Side-chain swaps in a minibinder against a transcriptional regulator

The starting design was a 75-residue minibinder that laid two helices against a largely helical site on its target, a transcriptional regulator or one domain of it.

Target sequence: MSHTIRNKDKLLTRIRRLKGQMEAVERALDDAKPCGEVLQLLASVRGALSGLTGEVMQEHLHEHVVHAENEDERARAAEELAQVLKTYIR

Starting design: SMTTKEKIGANVKRIFELLDELEGKAEEYKAAGDGAPSAQQSRQQVEILNVMIGIFDTIDELMRNVVKYAIEEAQ

Folding the sequences together gives this model.
């Protein structure tokens, strides 16, 4: 058992951070901030969302492909993840 | 017909709804990973991951809409 609870909670932590960033967007809209400020906040959210997507896929790859119990499970997990990538990278 | 400002607000509200759904799916993903390792567990997590990826795509599309509308409003 090499991984910790903190590794498994990383996904939720990043989603919570994304929600906080979107709360800043909402506050800027409610406060009638200049449009450029809203756009800068949204660009940051888009970057964070893209990074989160990559991290989820990387964690799944490590947990289920790299550290698979045997060769058959590794091949199966890799094929399943490849199908996810085809859906995402269209 | 909706104004550009109203379109921005509607898209932002939808993004919040999707982020709430994403958090729920992430909790399901983590919970599905808590049991003993198995092929069924991996397939269940992939199914949840596919839903999460779909949510990511939709949020990205909505943000692109907001950027487009905000540029139009500034002109």
């Amino acid at each position: 058992m090499s991984h910790t609870i903190r590794n498994k909670d990383k996904l939720l932590t990043r989603i919570r951070r994304l929600k906080g960033q979107m709360e800043a967007v909402e506050r800027a809209l409610d406060d009638a901030k200049p449009c450029g400020e809203v756009l800068q906040l949204l660009a940051s959210v888009r970057g964070a969302l893209s990074g989160l997507t990559g991290e989820v896929m990387q964690e799944h790859l490590h947990e289920h492909v790299v550290h698979a119990e045997n060769e058959d499970e590794r091949a199966r997990a890799a094929e399943e993840l490849a199908q996810v990538l085809k859906t995402y990278i269209r | 017909s909706m104004t550009t400002k109203e379109k921005i607000g509607a898209n932002v509200k939808r993004i919040f709804e999707l982020l709430d759904e994403l958090e729920g799916k992430a909790e399901e993903y983590k919970a599905a990973g808590d049991g003993a390792p198995s092929a069924q567990q991996s397939r269940q997590q992939v199914e949840i991951l596919n839903v999460m990826i779909g949510i990511f795509d939709t949020i990205d599309e909505l943000m692109r809409n907001v950027v487009k509308y905000a540029i139009e409003e500034a002109q």

Binder helix 1 mainly followed the target from D9 to L29, while helix 2 covered target L39 to H64 and reached the C-terminal region. Nonpolar contacts dominated, interspersed with salt bridges. All complexes were modeled and all binding outcomes predicted from them; nothing was measured. Each mutant was made from, and compared with, the best design so far, called the working design. Swaps always name binder residues.

1. A26F enlarged a helix 1 alanine that rested against target L11. The predicted direction of binding was downward, and the swap was dropped. The ring reached target L11, L12 and I15, but the space beside that helix probably suited a smaller side chain.

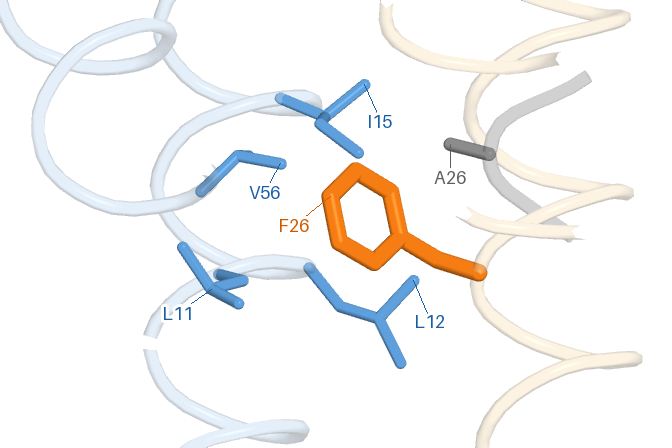
A26F near target L11, L12, I15 and V56, with the old side chain gray, the new one orange and target residues blue. Throughout, dashed lines are the polar contacts of just the one model drawn; the description keeps to bonds found in a majority of the models.

2. L19Y replaced a helix 1 leucine nestled among target L18, K19 and M22. Relative to the working design, it weakened the predicted association, so leucine stayed. Tyrosine met the same residues, and binder E23 gained target R16, but a flat ring with a polar tip may have fitted this patch less well.

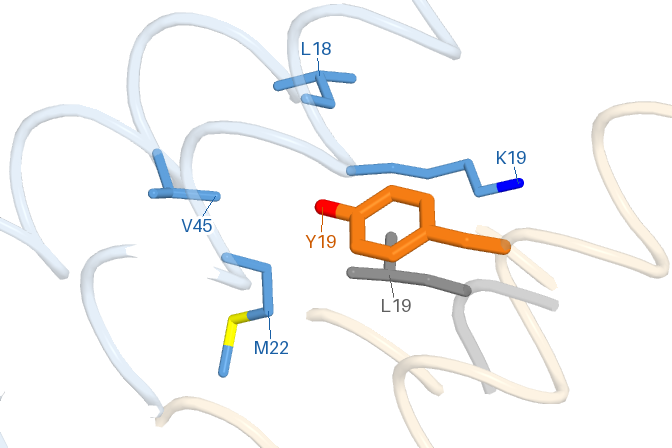
L19Y beside target L18, K19, M22 and V45.

3. V67F altered a valine late in helix 2 that touched target L39. The swap seemed inconsequential for predicted binding and was not kept. Phenylalanine extended to target L42 and A43 while binder M63 lost L42, suggesting that packing was merely redistributed.

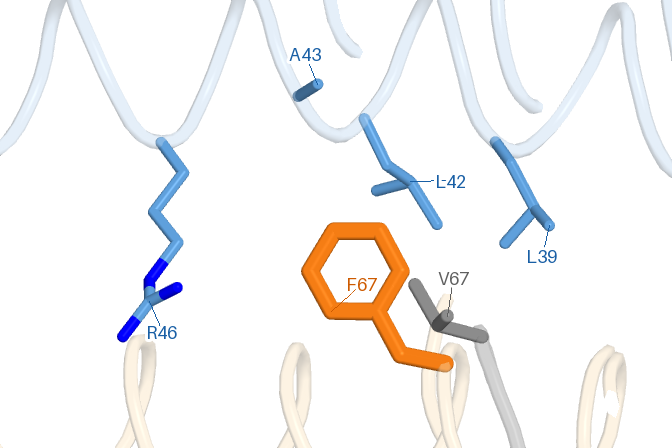
V67F with target L39, L42, A43 and R46.

4. D60W removed a helix 2 aspartate that formed a salt bridge with target R46. Per the model, binding moved downward, and aspartate was retained. Tryptophan lay against the arginine, and binder R64 no longer sat near that like charge, but apparently neither change repaid the lost ion pair.

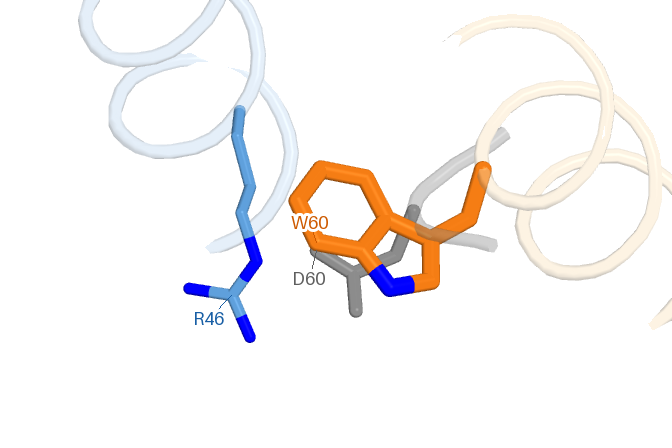
D60W next to target R46.

5. E23D shortened a helix 1 glutamate paired with target K19. Its computed effect on binding was neutral, and glutamate stayed. Aspartate preserved the salt bridge, so the flexible lysine could presumably accommodate either length.

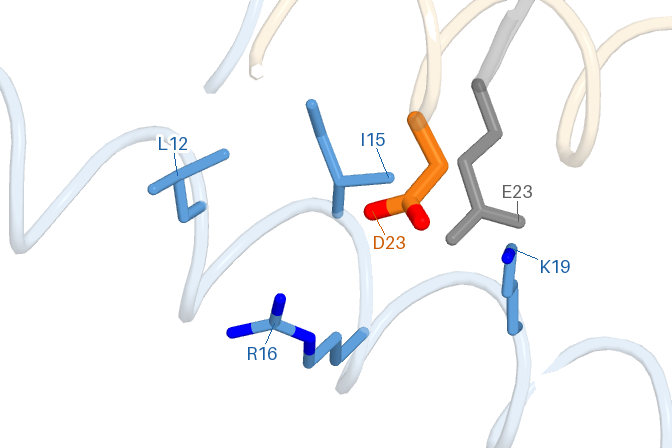
E23D with target L12, I15, R16 and K19.

6. I53L shifted the branch point of a helix 2 residue contacting target M57 and Y88. Predicted binding showed no clear change in either direction, and the swap was set aside. Leucine additionally reached target V56 and V84, yet the two isomers probably buried this nonpolar patch about equally.

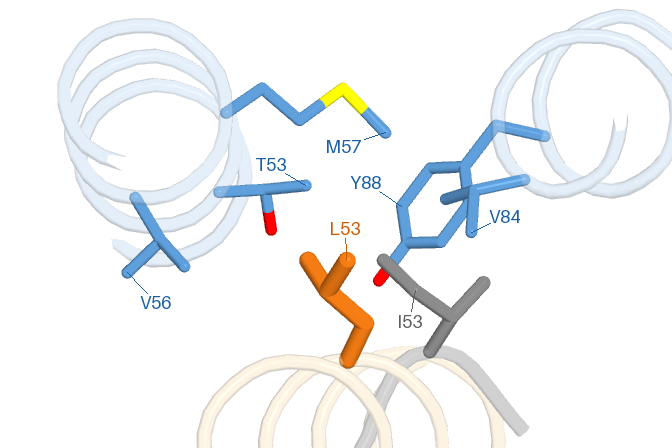
I53L among target T53, V56, M57, V84 and Y88.

7. F16N put a small amide in place of a helix 1 ring lying across target M22, E23 and E26. It did not appreciably alter the modeled association and was not adopted. Asparagine hydrogen-bonded to target E26 and binder V12 met target M22, which together may have offset the missing ring on this partly polar surface.

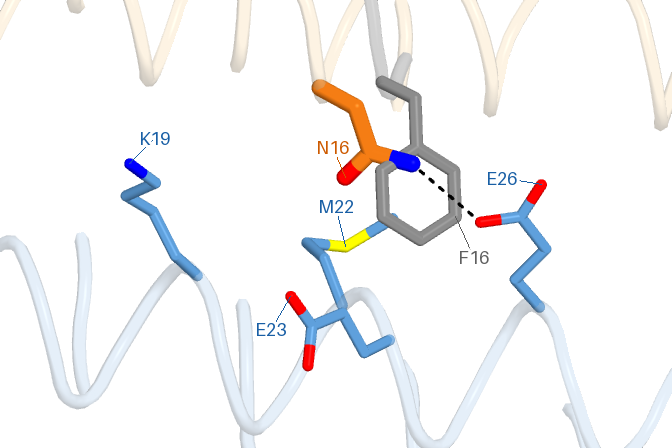
F16N beside target K19, M22, E23 and E26.

8. N50F replaced a helix 2 asparagine that only grazed target V84 and T87. Placed in the working design, it appeared favorable to predicted binding and was carried forward. Phenylalanine settled against target V84, probably covering nonpolar surface that the short, polar amide had left open.

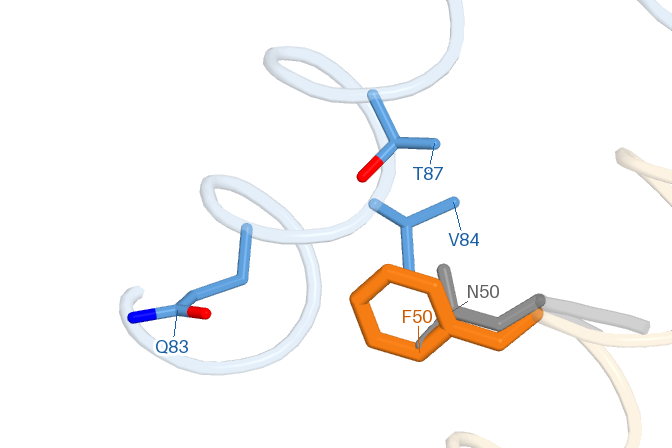
N50F near target Q83, V84 and T87.

9. V67L lengthened the helix 2 valine, which now touched target L39 and L42. Modeled binding moved neither up nor down, so valine remained. Leucine held L39 but not L42, amid scattered gains and losses elsewhere. Together with V67F, this suggested a position tolerant of different hydrophobic shapes.

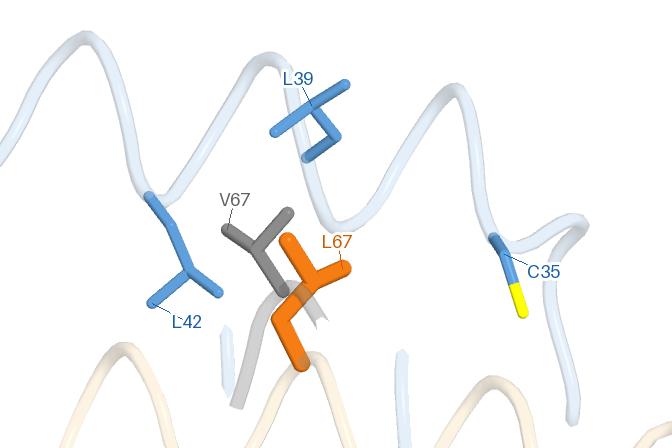
V67L with target C35, L39 and L42.

10. A70S added a hydroxyl near the end of helix 2, where alanine lightly brushed target C35 and L39. The predicted effect was neutral, and the swap was left out. Serine made only glancing contact with target L29, C35 and V38, probably too little for its polarity to matter.

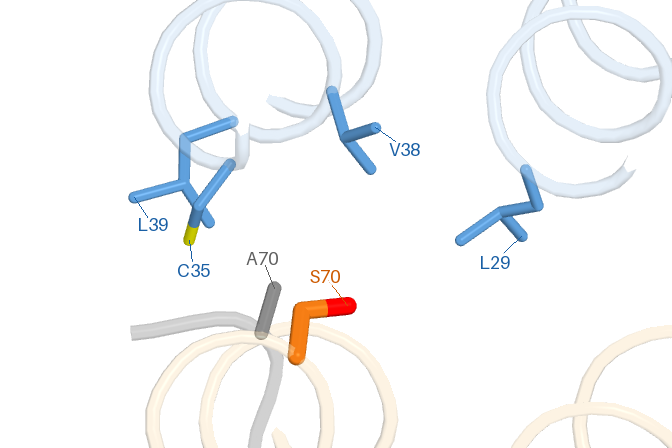
A70S near target L29, C35, V38 and L39.

11. S42K placed a long, positive side chain early in helix 2, where serine by then scarcely reached target H64. The direction of predicted binding was upward, and the working design became N50F+S42K. Lysine formed a salt bridge with target E69, and its reach and charge plausibly explained the gain. Elsewhere, the backbone of binder G33 hydrogen-bonded to target K8, while binder A26 and M52 lost target L11.

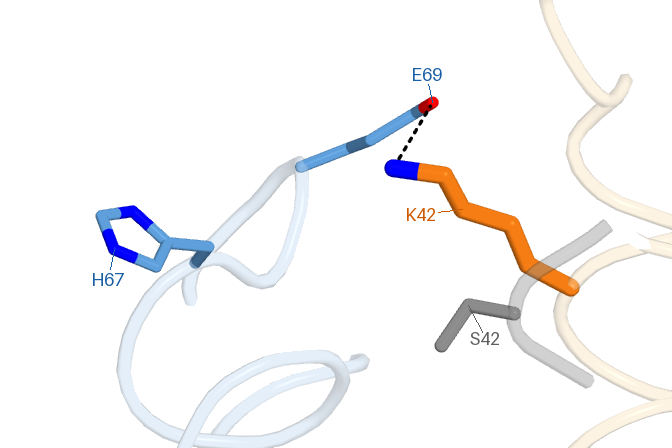
S42K with target H67 and E69, the old binder laid onto the new pose.

12. F56Y added a hydroxyl to a helix 2 ring seated among target L49, L52, T53 and V56. It greatly weakened the predicted association and was rejected. Tyrosine lost V56, and the links from binder Y29 to target H64 and from binder R43 to target E73 and R76 disappeared. Burying a polar group in this largely nonpolar site was the likely cost.

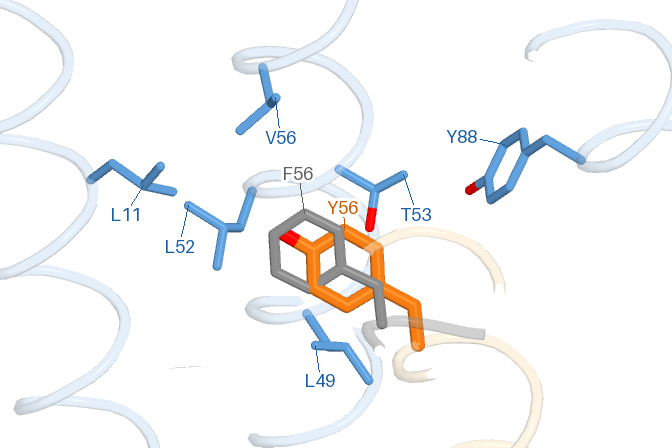
F56Y among target L11, L49, L52, T53, V56 and Y88.

13. V12Q changed a helix 1 valine in marginal contact with target M22 and L29. In the model, the swap seemed unfavorable to binding, and it was discarded. Glutamine lay against target M22 and E26, but binder I8 lost target L29 and some distant polar links vanished. The longer, polar side chain may have disturbed neighboring packing.

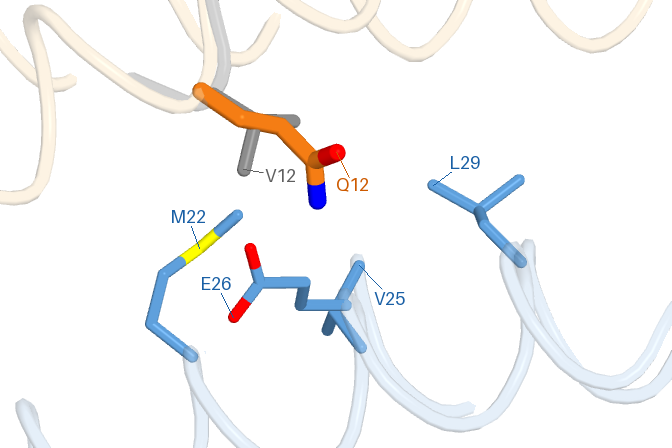
V12Q beside target M22, V25, E26 and L29.

14. V12I added one carbon to the same valine at the fringe of target M22 and L29. Per the model, binding moved neither up nor down, and valine stayed. Isoleucine engaged L29 more fully, and was probably tolerated because, unlike glutamine, it preserved valine's branched, nonpolar character.

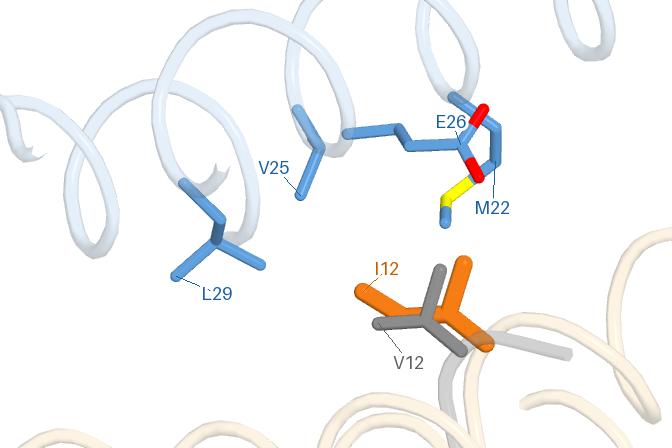
V12I beside target M22, V25, E26 and L29.

15. E27K reversed the charge of a helix 1 glutamate that touched target L12 and paired with target R16. The effect on computed binding was neutral, and the mutant was not pursued. Lysine kept the L12 contact while sitting near the positive R16, implying that this salt bridge contributed little.

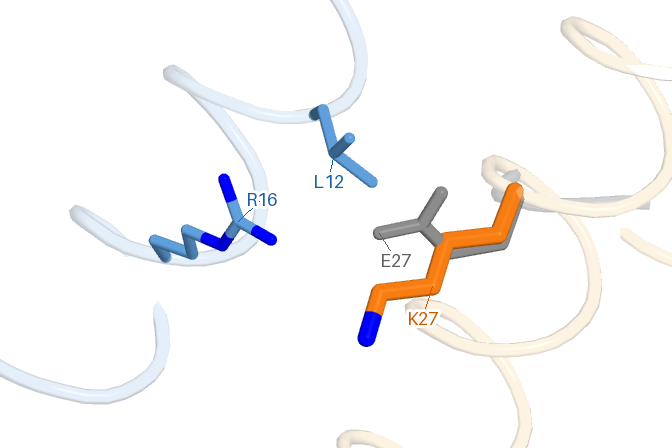
E27K with target L12 and R16.

16. S38A removed the hydroxyl from a serine early in helix 2 that had no consistent target contact. Predicted binding went upward, making N50F+S42K+S38A the working design. Alanine only skimmed target H64, so its own contacts did not explain the gain. The pose shifted, however: binder A26 and Y29 met target L11 and binder K30 lay against target D9, while Y29 left target E59 and H64. The benefit may have been indirect, perhaps through alanine's preference for helices.

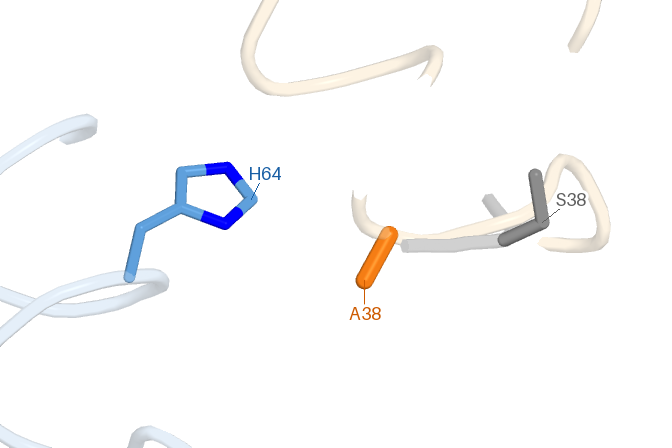
S38A near target H64, the old binder laid onto the new pose.

17. E27W put a bulky ring in place of the helix 1 glutamate, still in contact with target L12 and R16. Relative to the working design, it weakened the modeled association and was dropped. Tryptophan kept only L12, and the pose moved, parting binder A26 from target L11 and binder K30 from target D9 and L12. Since lysine had lost the salt bridge without penalty, bulk was the likelier cause.

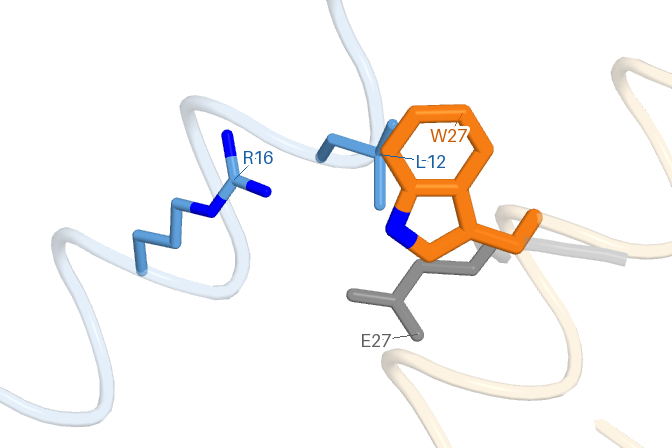
E27W with target L12 and R16.

18. I59W enlarged a helix 2 isoleucine that leaned on target R46. The swap appeared inconsequential for predicted binding and was not retained. Tryptophan spread over target L42, V45 and R46 and hydrogen-bonded to the L42 backbone. Binder V66 lost target C35, possibly cancelling the benefit.

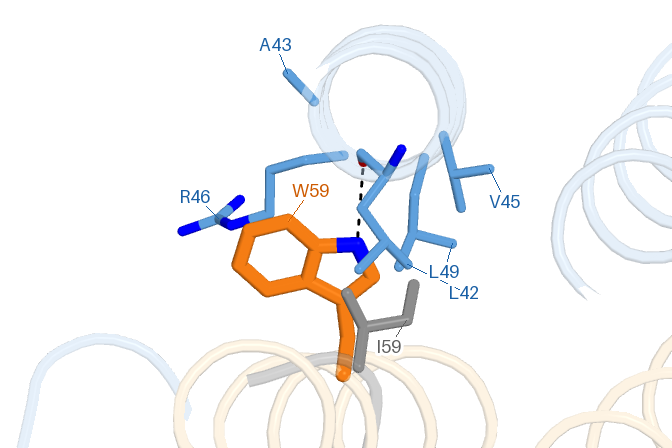
I59W among target L42, A43, V45, R46 and L49.

The best design overall was N50F+S42K+S38A, which was predicted to bind far better than the start and had a confidently modeled interface.

Final design: SMTTKEKIGANVKRIFELLDELEGKAEEYKAAGDGAPAAQQKRQQVEILFVMIGIFDTIDELMRNVVKYAIEEAQ

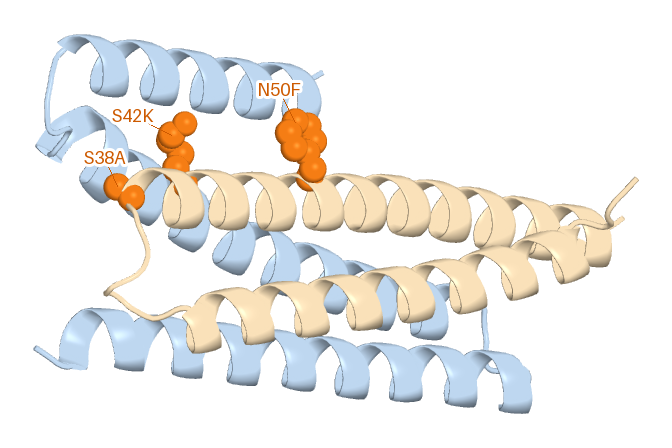
The final complex, with the target pale blue, the binder pale orange and side chains differing from the start as orange spheres.

Against this target, the predictions favored closely fitting nonpolar side chains: binder F56 against target L49 and T53, binder L19 against target L18 and M22, and binder F50 over target V84. They also favored an acid at binder position 60 facing target R46, alanine at 38, and lysine at 42, whose acidic target partner changed from E69 to E80 in the final pose. Binder positions 16, 23, 53, 59, 67 and 70 tolerated the swaps tried, and extra contacts alone did not ensure improvement. The models argued against large rings at binder positions 26, 27 and 60, glutamine at 12, and tyrosine at 19 or, above all, at 56.